A binder to this site on the MxaD family protein from a Cellvibrionales bacterium faced a mixed chemical problem. Methionines, isoleucines and aromatic rings offered nonpolar surface to bury, but beside them lay acidic side chains, serines and loop backbone, which are costly to cover without supplying hydrogen bonds.

Target sequence: MVELTVIRNISASIDTVWAVLDDYGNLSWIPGADNVEVIGEGVGMTRRLHMPGLDSPIDETLTAKDIAAKTFSYTIPKNAVIPFDDYNATVSVTGDGGSATVNWYCSFDQGDVPEADAKSMIEGSYTMMLDALADKLEA

Starting nanobody (VHH) sequence: EVQLVESGGGLVQAGESLRLSCAASGSISSGNMMGWYRQPPGKQREGVAAISGSGSTTYAESVKGRFAISKANAKNTVYLQMNSLRPEDTAVYYCKVSGFIFQYWGQGTQVTVSS

Every structure and outcome here was computed, and none was measured. Residues are numbered sequentially along each chain, without an antibody scheme.

At the start, the nanobody's first binding loop, CDR1, hydrogen-bonded to target S120, and CDR2 to target D117 on the same helix. CDR3 supplied the hydrophobic packing.

## Variant 1: S29→P + S54→T + I101→M

One mutation fell in each loop. Binder S29 had hydrogen-bonded to target S120 and binder S54 to target D117, while binder I101 had rested against target I58 and M129. The predicted effect was positive, and this variant became the running best.

In a shifted pose, P29 met target S125 and M128, T54 kept the hydrogen bond and added packing against target A116 and D117, and M101 lay against target I58 and I82. Binder S52 and the F100 backbone gained hydrogen bonds to target D117 and S125, respectively. These gains may have outweighed CDR1's lost bonds to target S120, but no single mutation could be credited.

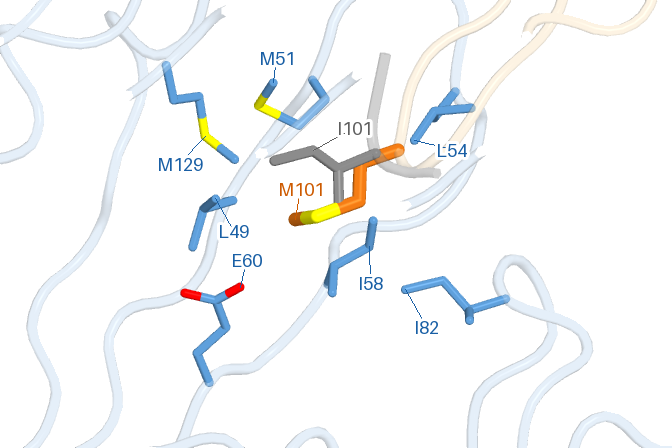
I101→M with target L49, M51, I58, I82 and M129, showing the old side chain in gray, the new in orange and target residues in blue. In every panel, a dashed line is a polar contact in that particular model; the text counts only contacts that most of the models share.

## Variant 2: S56→T

S56 in CDR2 had only grazed target D117. With threonine there, predicted binding was essentially unchanged, and the running best stayed. T56 found no lasting contact, so its extra methyl group probably had nothing to act on.

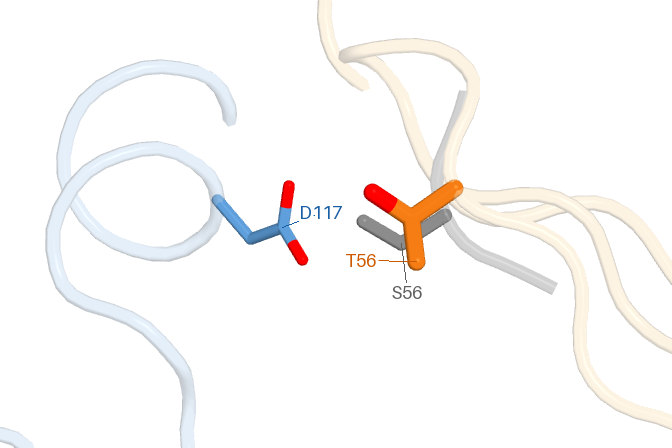
S56→T with target D117.

## Variant 3: G31→W

Tryptophan replaced G31 in CDR1, which had lightly touched target S120 and M121. The variant ranked far worse and was dropped. It could not be placed reliably on the target, perhaps because the indole ring had no room so near the helix.

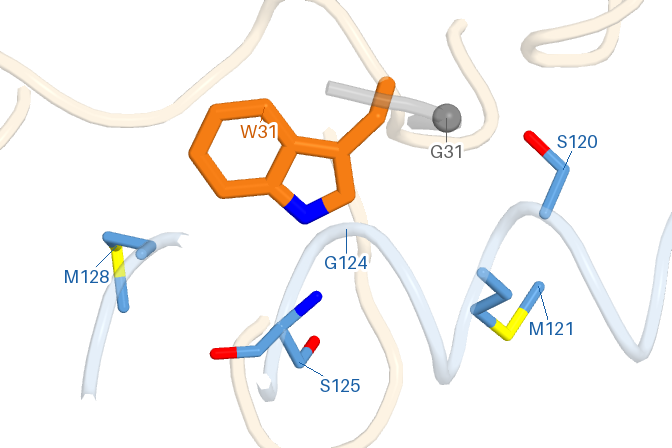
G31→W with target S120, M121, G124, S125 and M128.

## Variant 4: G53→A

Binder G53 in CDR2, in faint contact with target S120, became alanine. The effect was computed to be neutral, and the mutation was not kept. A53 brushed target D117 and S120, and the binder's T54 backbone gained a hydrogen bond to D117, apparently too little to matter.

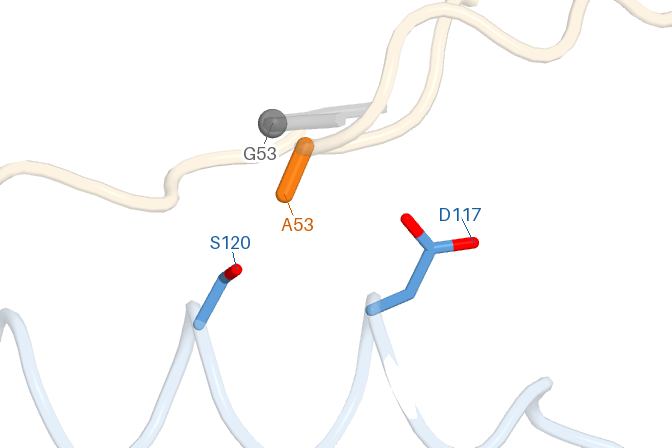
Binder G53→A with target D117 and S120.

## Variant 5: F102→R

Arginine replaced F102 in CDR3, which in the running best only skimmed target P52, L54 and S125. Predicted binding was stronger, making this the new running best.

R102 hydrogen-bonded to the backbone of target P31 and lay against target M51, which binder M101 now also reached. The binder's F100 backbone lost its bond to target S125. Arginine plausibly suited these target loops because its aliphatic stem can cover methionine while its tip donates to a carbonyl.

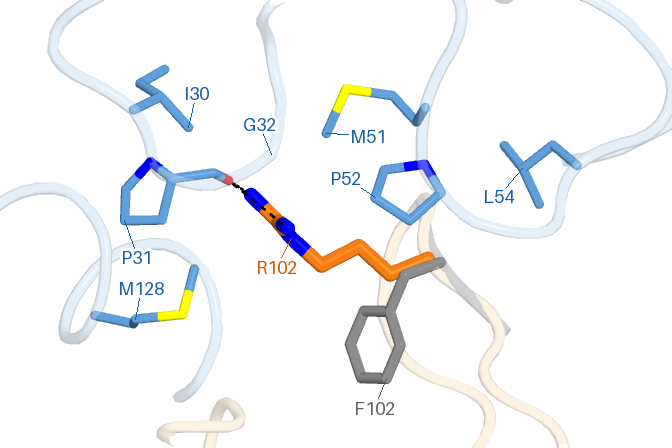
F102→R with target I30, P31, G32, M51, P52 and L54.

## Variant 6: S52→Y + G53→P + M101→Y

In CDR2, S52 had hydrogen-bonded to target D117 and G53 had grazed target S120. In CDR3, M101 had contacted target M51, I58 and I82. The combination was computed to be strongly unfavorable and was discarded.

Y52 covered target V113, D117 and M121, and P53 met target D117, S120 and M121. Y101 reached across target L49, I58, I76, I82 and M129 and hydrogen-bonded to target E60. Meanwhile, binder P29 and F100 lost some packing, and binder Q103 lost a backbone hydrogen bond to target P52. The new bulk may have displaced more valuable interactions than it created.

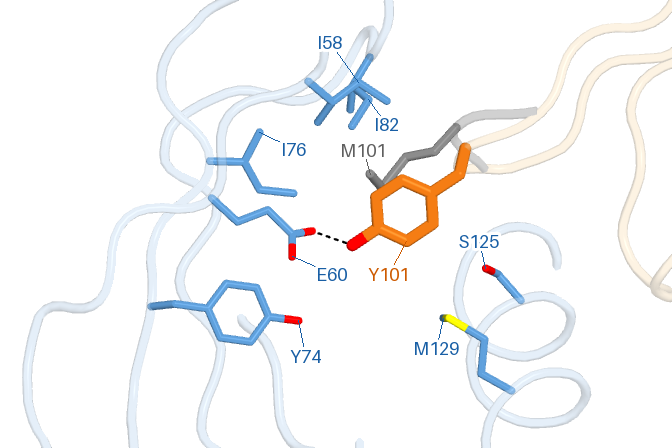
M101→Y with target I58, E60, I76, I82 and M129.

## Variant 7: S56→Y

S56 in CDR2, now without a stable target partner, became tyrosine. This was a much poorer predicted binder, so serine stayed. Y56 reached target P114 and the pose moved, separating binder P29, T54 and F100 from target S125, A116 and F84, respectively. Unlike the small threonine, the ring may have pushed the nanobody out of register.

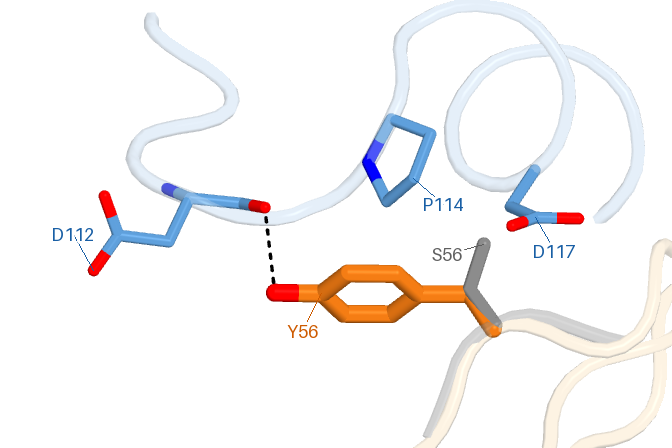
S56→Y with target D112, P114 and D117, with the old binder laid onto the new pose.

## Variant 8: G31→Y

Tyrosine took the place of G31 in CDR1, a marginal contact of target S120 and M121. The predicted effect was strongly negative, leaving the running best unchanged.

Y31 lay along target M121, G124 and S125 and hydrogen-bonded to the G124 backbone. However, binder P29 came away from target S125 and M128, and binder M101 from target M51. The ring seemed to gain its place at the expense of existing packing.

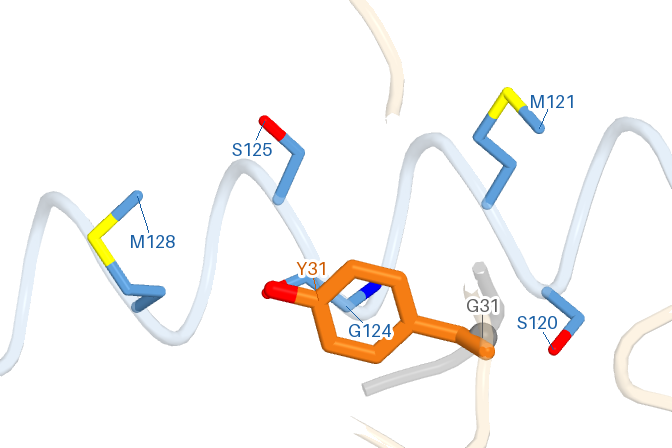
G31→Y with target S120, M121, G124, S125 and M128.

## Variant 9: G53→P

Binder G53, the CDR2 residue grazing target S120, became proline, this time alone. The variant ranked better and took over as the running best.

P53 sat against target D117 and S120, and the binder's T54 backbone hydrogen-bonded to D117. Alanine had produced that bond without benefit, so proline's closer packing or stiffer backbone was the likelier cause. The setback in variant 6 thus appeared to require one or both of its tyrosines.

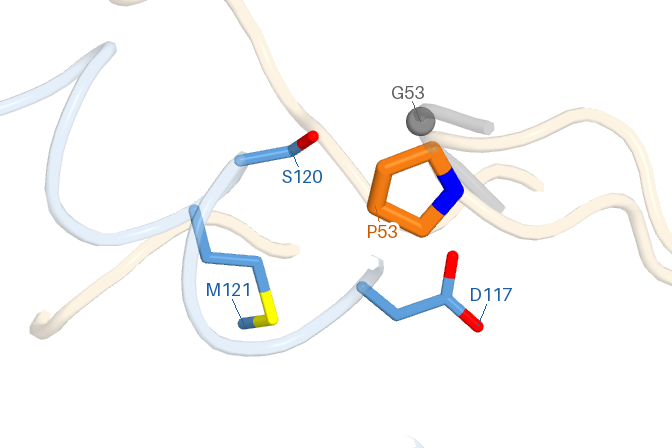
Binder G53→P with target D117, S120 and M121.

## Variant 10: P53→Y

Tyrosine replaced P53 in CDR2, which had rested on target D117 and S120. Predicted binding was weaker, and proline was retained. Y53 contacted target S120 and made a backbone hydrogen bond to target D117, while binder Y104 lost contact with target P52. Giving up proline's restraint on the loop may have cost more than the aromatic ring returned.

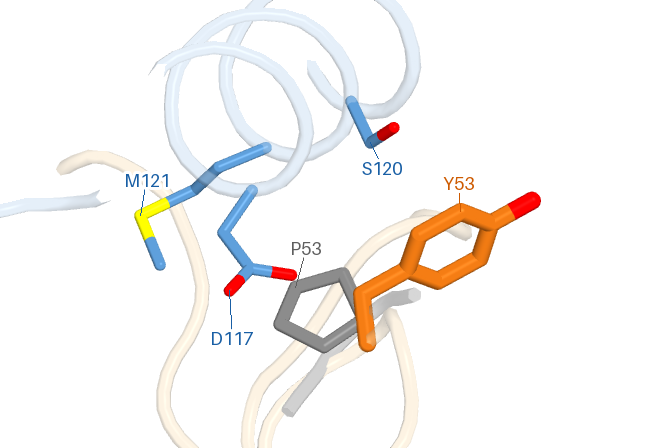
P53→Y with target D117, S120 and M121.

## Variant 11: I28→L + F100→W + Q103→L

I28 in CDR1 had scarcely reached target M128. In CDR3, F100 had nestled among target I82, F84, Y87, M121, I122 and S125, while Q103 had lain against target G53 and L54 and shared a backbone hydrogen bond with target P52. The variant ranked far worse and was set aside.

The pose shifted, and W100 hydrogen-bonded to target E60 and S125 but no longer packed against target F84, Y87, M121 or I122. L103 kept the packing without the backbone bond, L28 had no stable partner, and binder R102 lost its hold on the target loops. The larger indole may have fitted the phenylalanine pocket poorly, though the mutations were not tested separately.

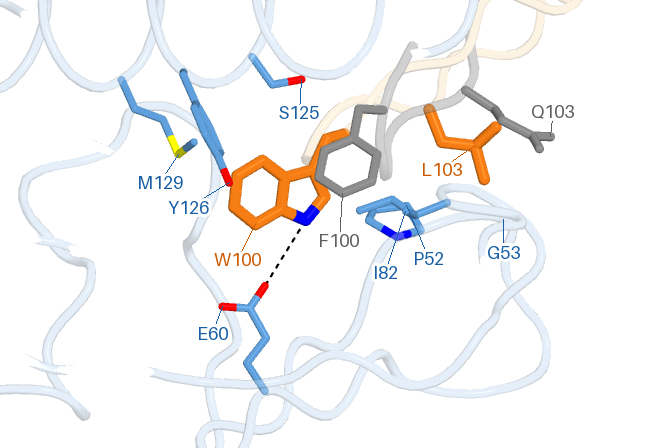
F100→W + Q103→L with target P52, G53, E60, I82, S125, Y126 and M129.

## Variant 12: S52→D + T54→Y + Y104→P

In CDR2, S52 and T54 had both hydrogen-bonded to target D117, with T54 also touching target A116. Y104 in CDR3 had leaned on target P52. Predicted binding was much weaker, and none of the mutations was kept.

No dependable pose emerged, so contacts could not explain the result. Possible causes included repulsion between binder D52 and target D117, crowding by tyrosine, and distortion of CDR3 by proline.

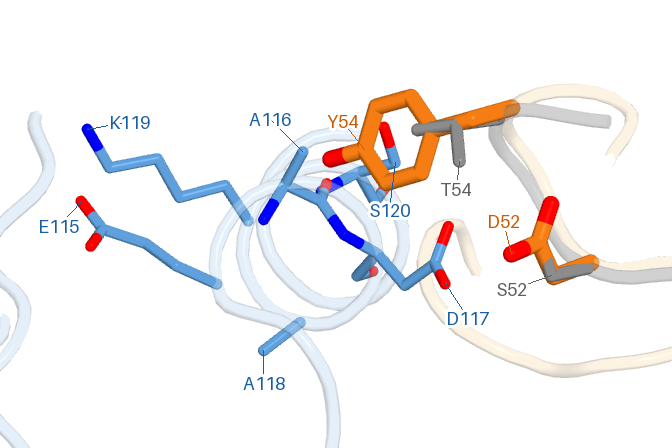
T54→Y + S52→D with target A116, D117 and S120, with the variant laid onto the earlier design's pose.

## Variant 13: R102→Q

Glutamine replaced R102 in CDR3, which had engaged the target's P31 backbone and M51. The change was computed to be unfavorable, so arginine remained. Q102 only brushed target M51 and M128, and binder Y104 parted from target P52. Glutamine can also donate hydrogen bonds, but was probably too short to make this one.

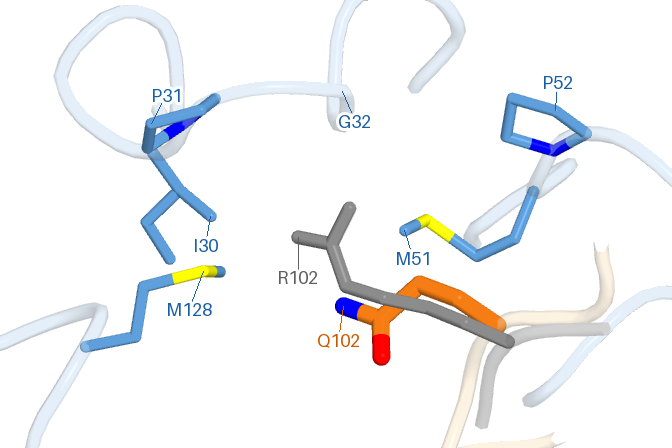
R102→Q with target P31, M51, P52 and M128.

## Variant 14: G99→N

G99 in CDR3, in slight contact with target M121, became asparagine. The result was a far poorer predicted binder and was not carried forward.

N99 made only glancing contacts with target V81, M121 and S125. Binder M101 traded target I58 and I82 for M129, and binder Q103 lost its backbone bond to target P52. Glycine may have permitted a loop shape that positioned both residues.

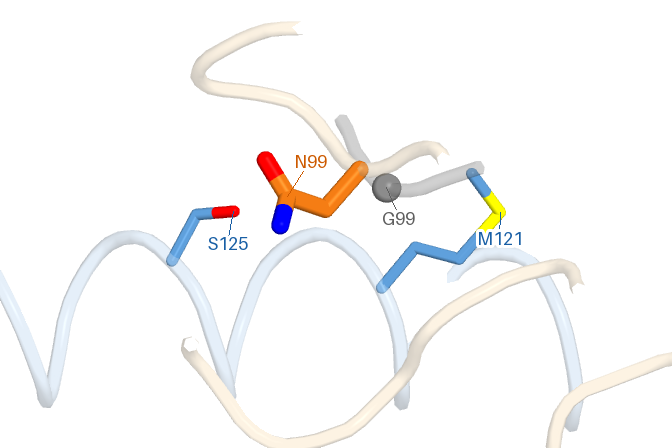
G99→N with target M121 and S125.

## Variant 15: G31→S

Serine was placed at G31 in CDR1, which had skimmed target S120 and M121. The variant ranked worse, and glycine stayed. S31 touched the helix only lightly, while binder P29, F100 and M101 lost contact with target M128, M121 and I82, respectively. Together with the larger penalties for tryptophan and tyrosine, this suggested that even a small side chain hindered close approach.

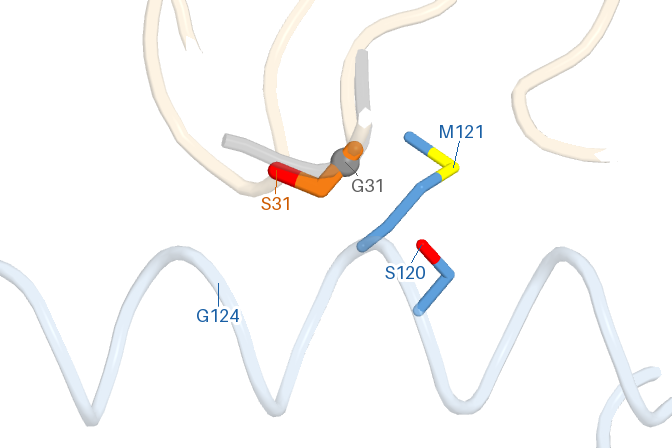
G31→S with target S120, M121 and G124.

## Variant 16: S30→F

Phenylalanine replaced S30 in CDR1, which had loosely bordered target S120, M121, G124 and S125. The variant ranked about the same, and the running best stood. F30 settled against target E123, G124 and T127, and binder P29 also reached target G124. The contacts did not explain why this added packing brought no gain.

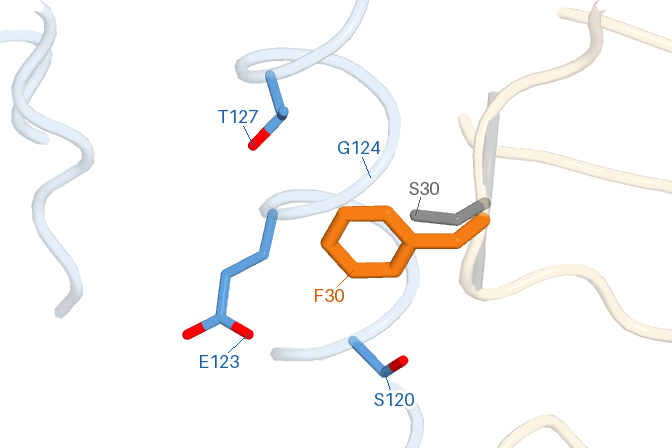
S30→F with target S120, E123, G124 and T127.

The best design overall was variant 9, carrying S29→P + G53→P + S54→T + I101→M + F102→R. It ranked far better than the starting nanobody, and its interface was predicted with confidence.

Final sequence: EVQLVESGGGLVQAGESLRLSCAASGSIPSGNMMGWYRQPPGKQREGVAAISPTGSTTYAESVKGRFAISKANAKNTVYLQMNSLRPEDTAVYYCKVSGFMRQYWGQGTQVTVSS

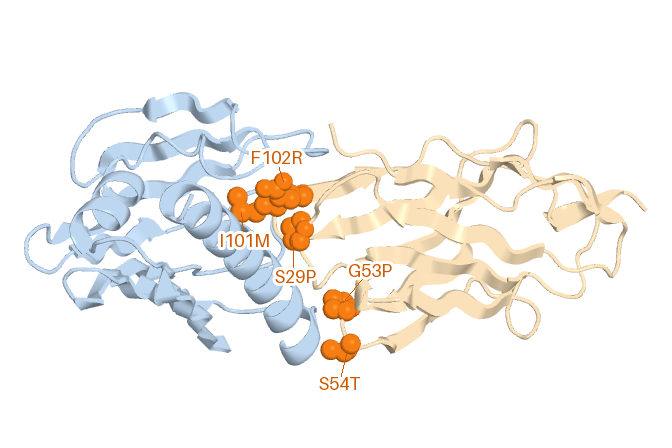
The whole final complex, with the target in pale blue, the binder in pale orange and side chains that differ from the start as orange spheres.

The predictions favored a hydrophobic center in CDR3, with phenylalanine at binder position 100 among target I82, F84, Y87, M121 and I122, and a flexible nonpolar side chain such as methionine at 101. Next to these, they favored a long hydrogen-bond donor, arginine, at 102 to reach the target's P31 backbone, with binder Q103 and Y104 holding the target loop around P52.

Along the helix, the favored binder residues were compact: P29 against target S125 and M128, P53 against target D117 and S120, and the small hydroxyl-bearing S52 and T54 bonded to target D117. Of the retained mutations, only those at 53 and 102 showed a predicted benefit on their own.

The predictions argued against replacing glycine at binder position 31 or 99, putting large aromatic rings in CDR2, or shortening the side chain at 102. Extra contacts were no help when they unseated the binder's fit along the helix and in the hydrophobic center.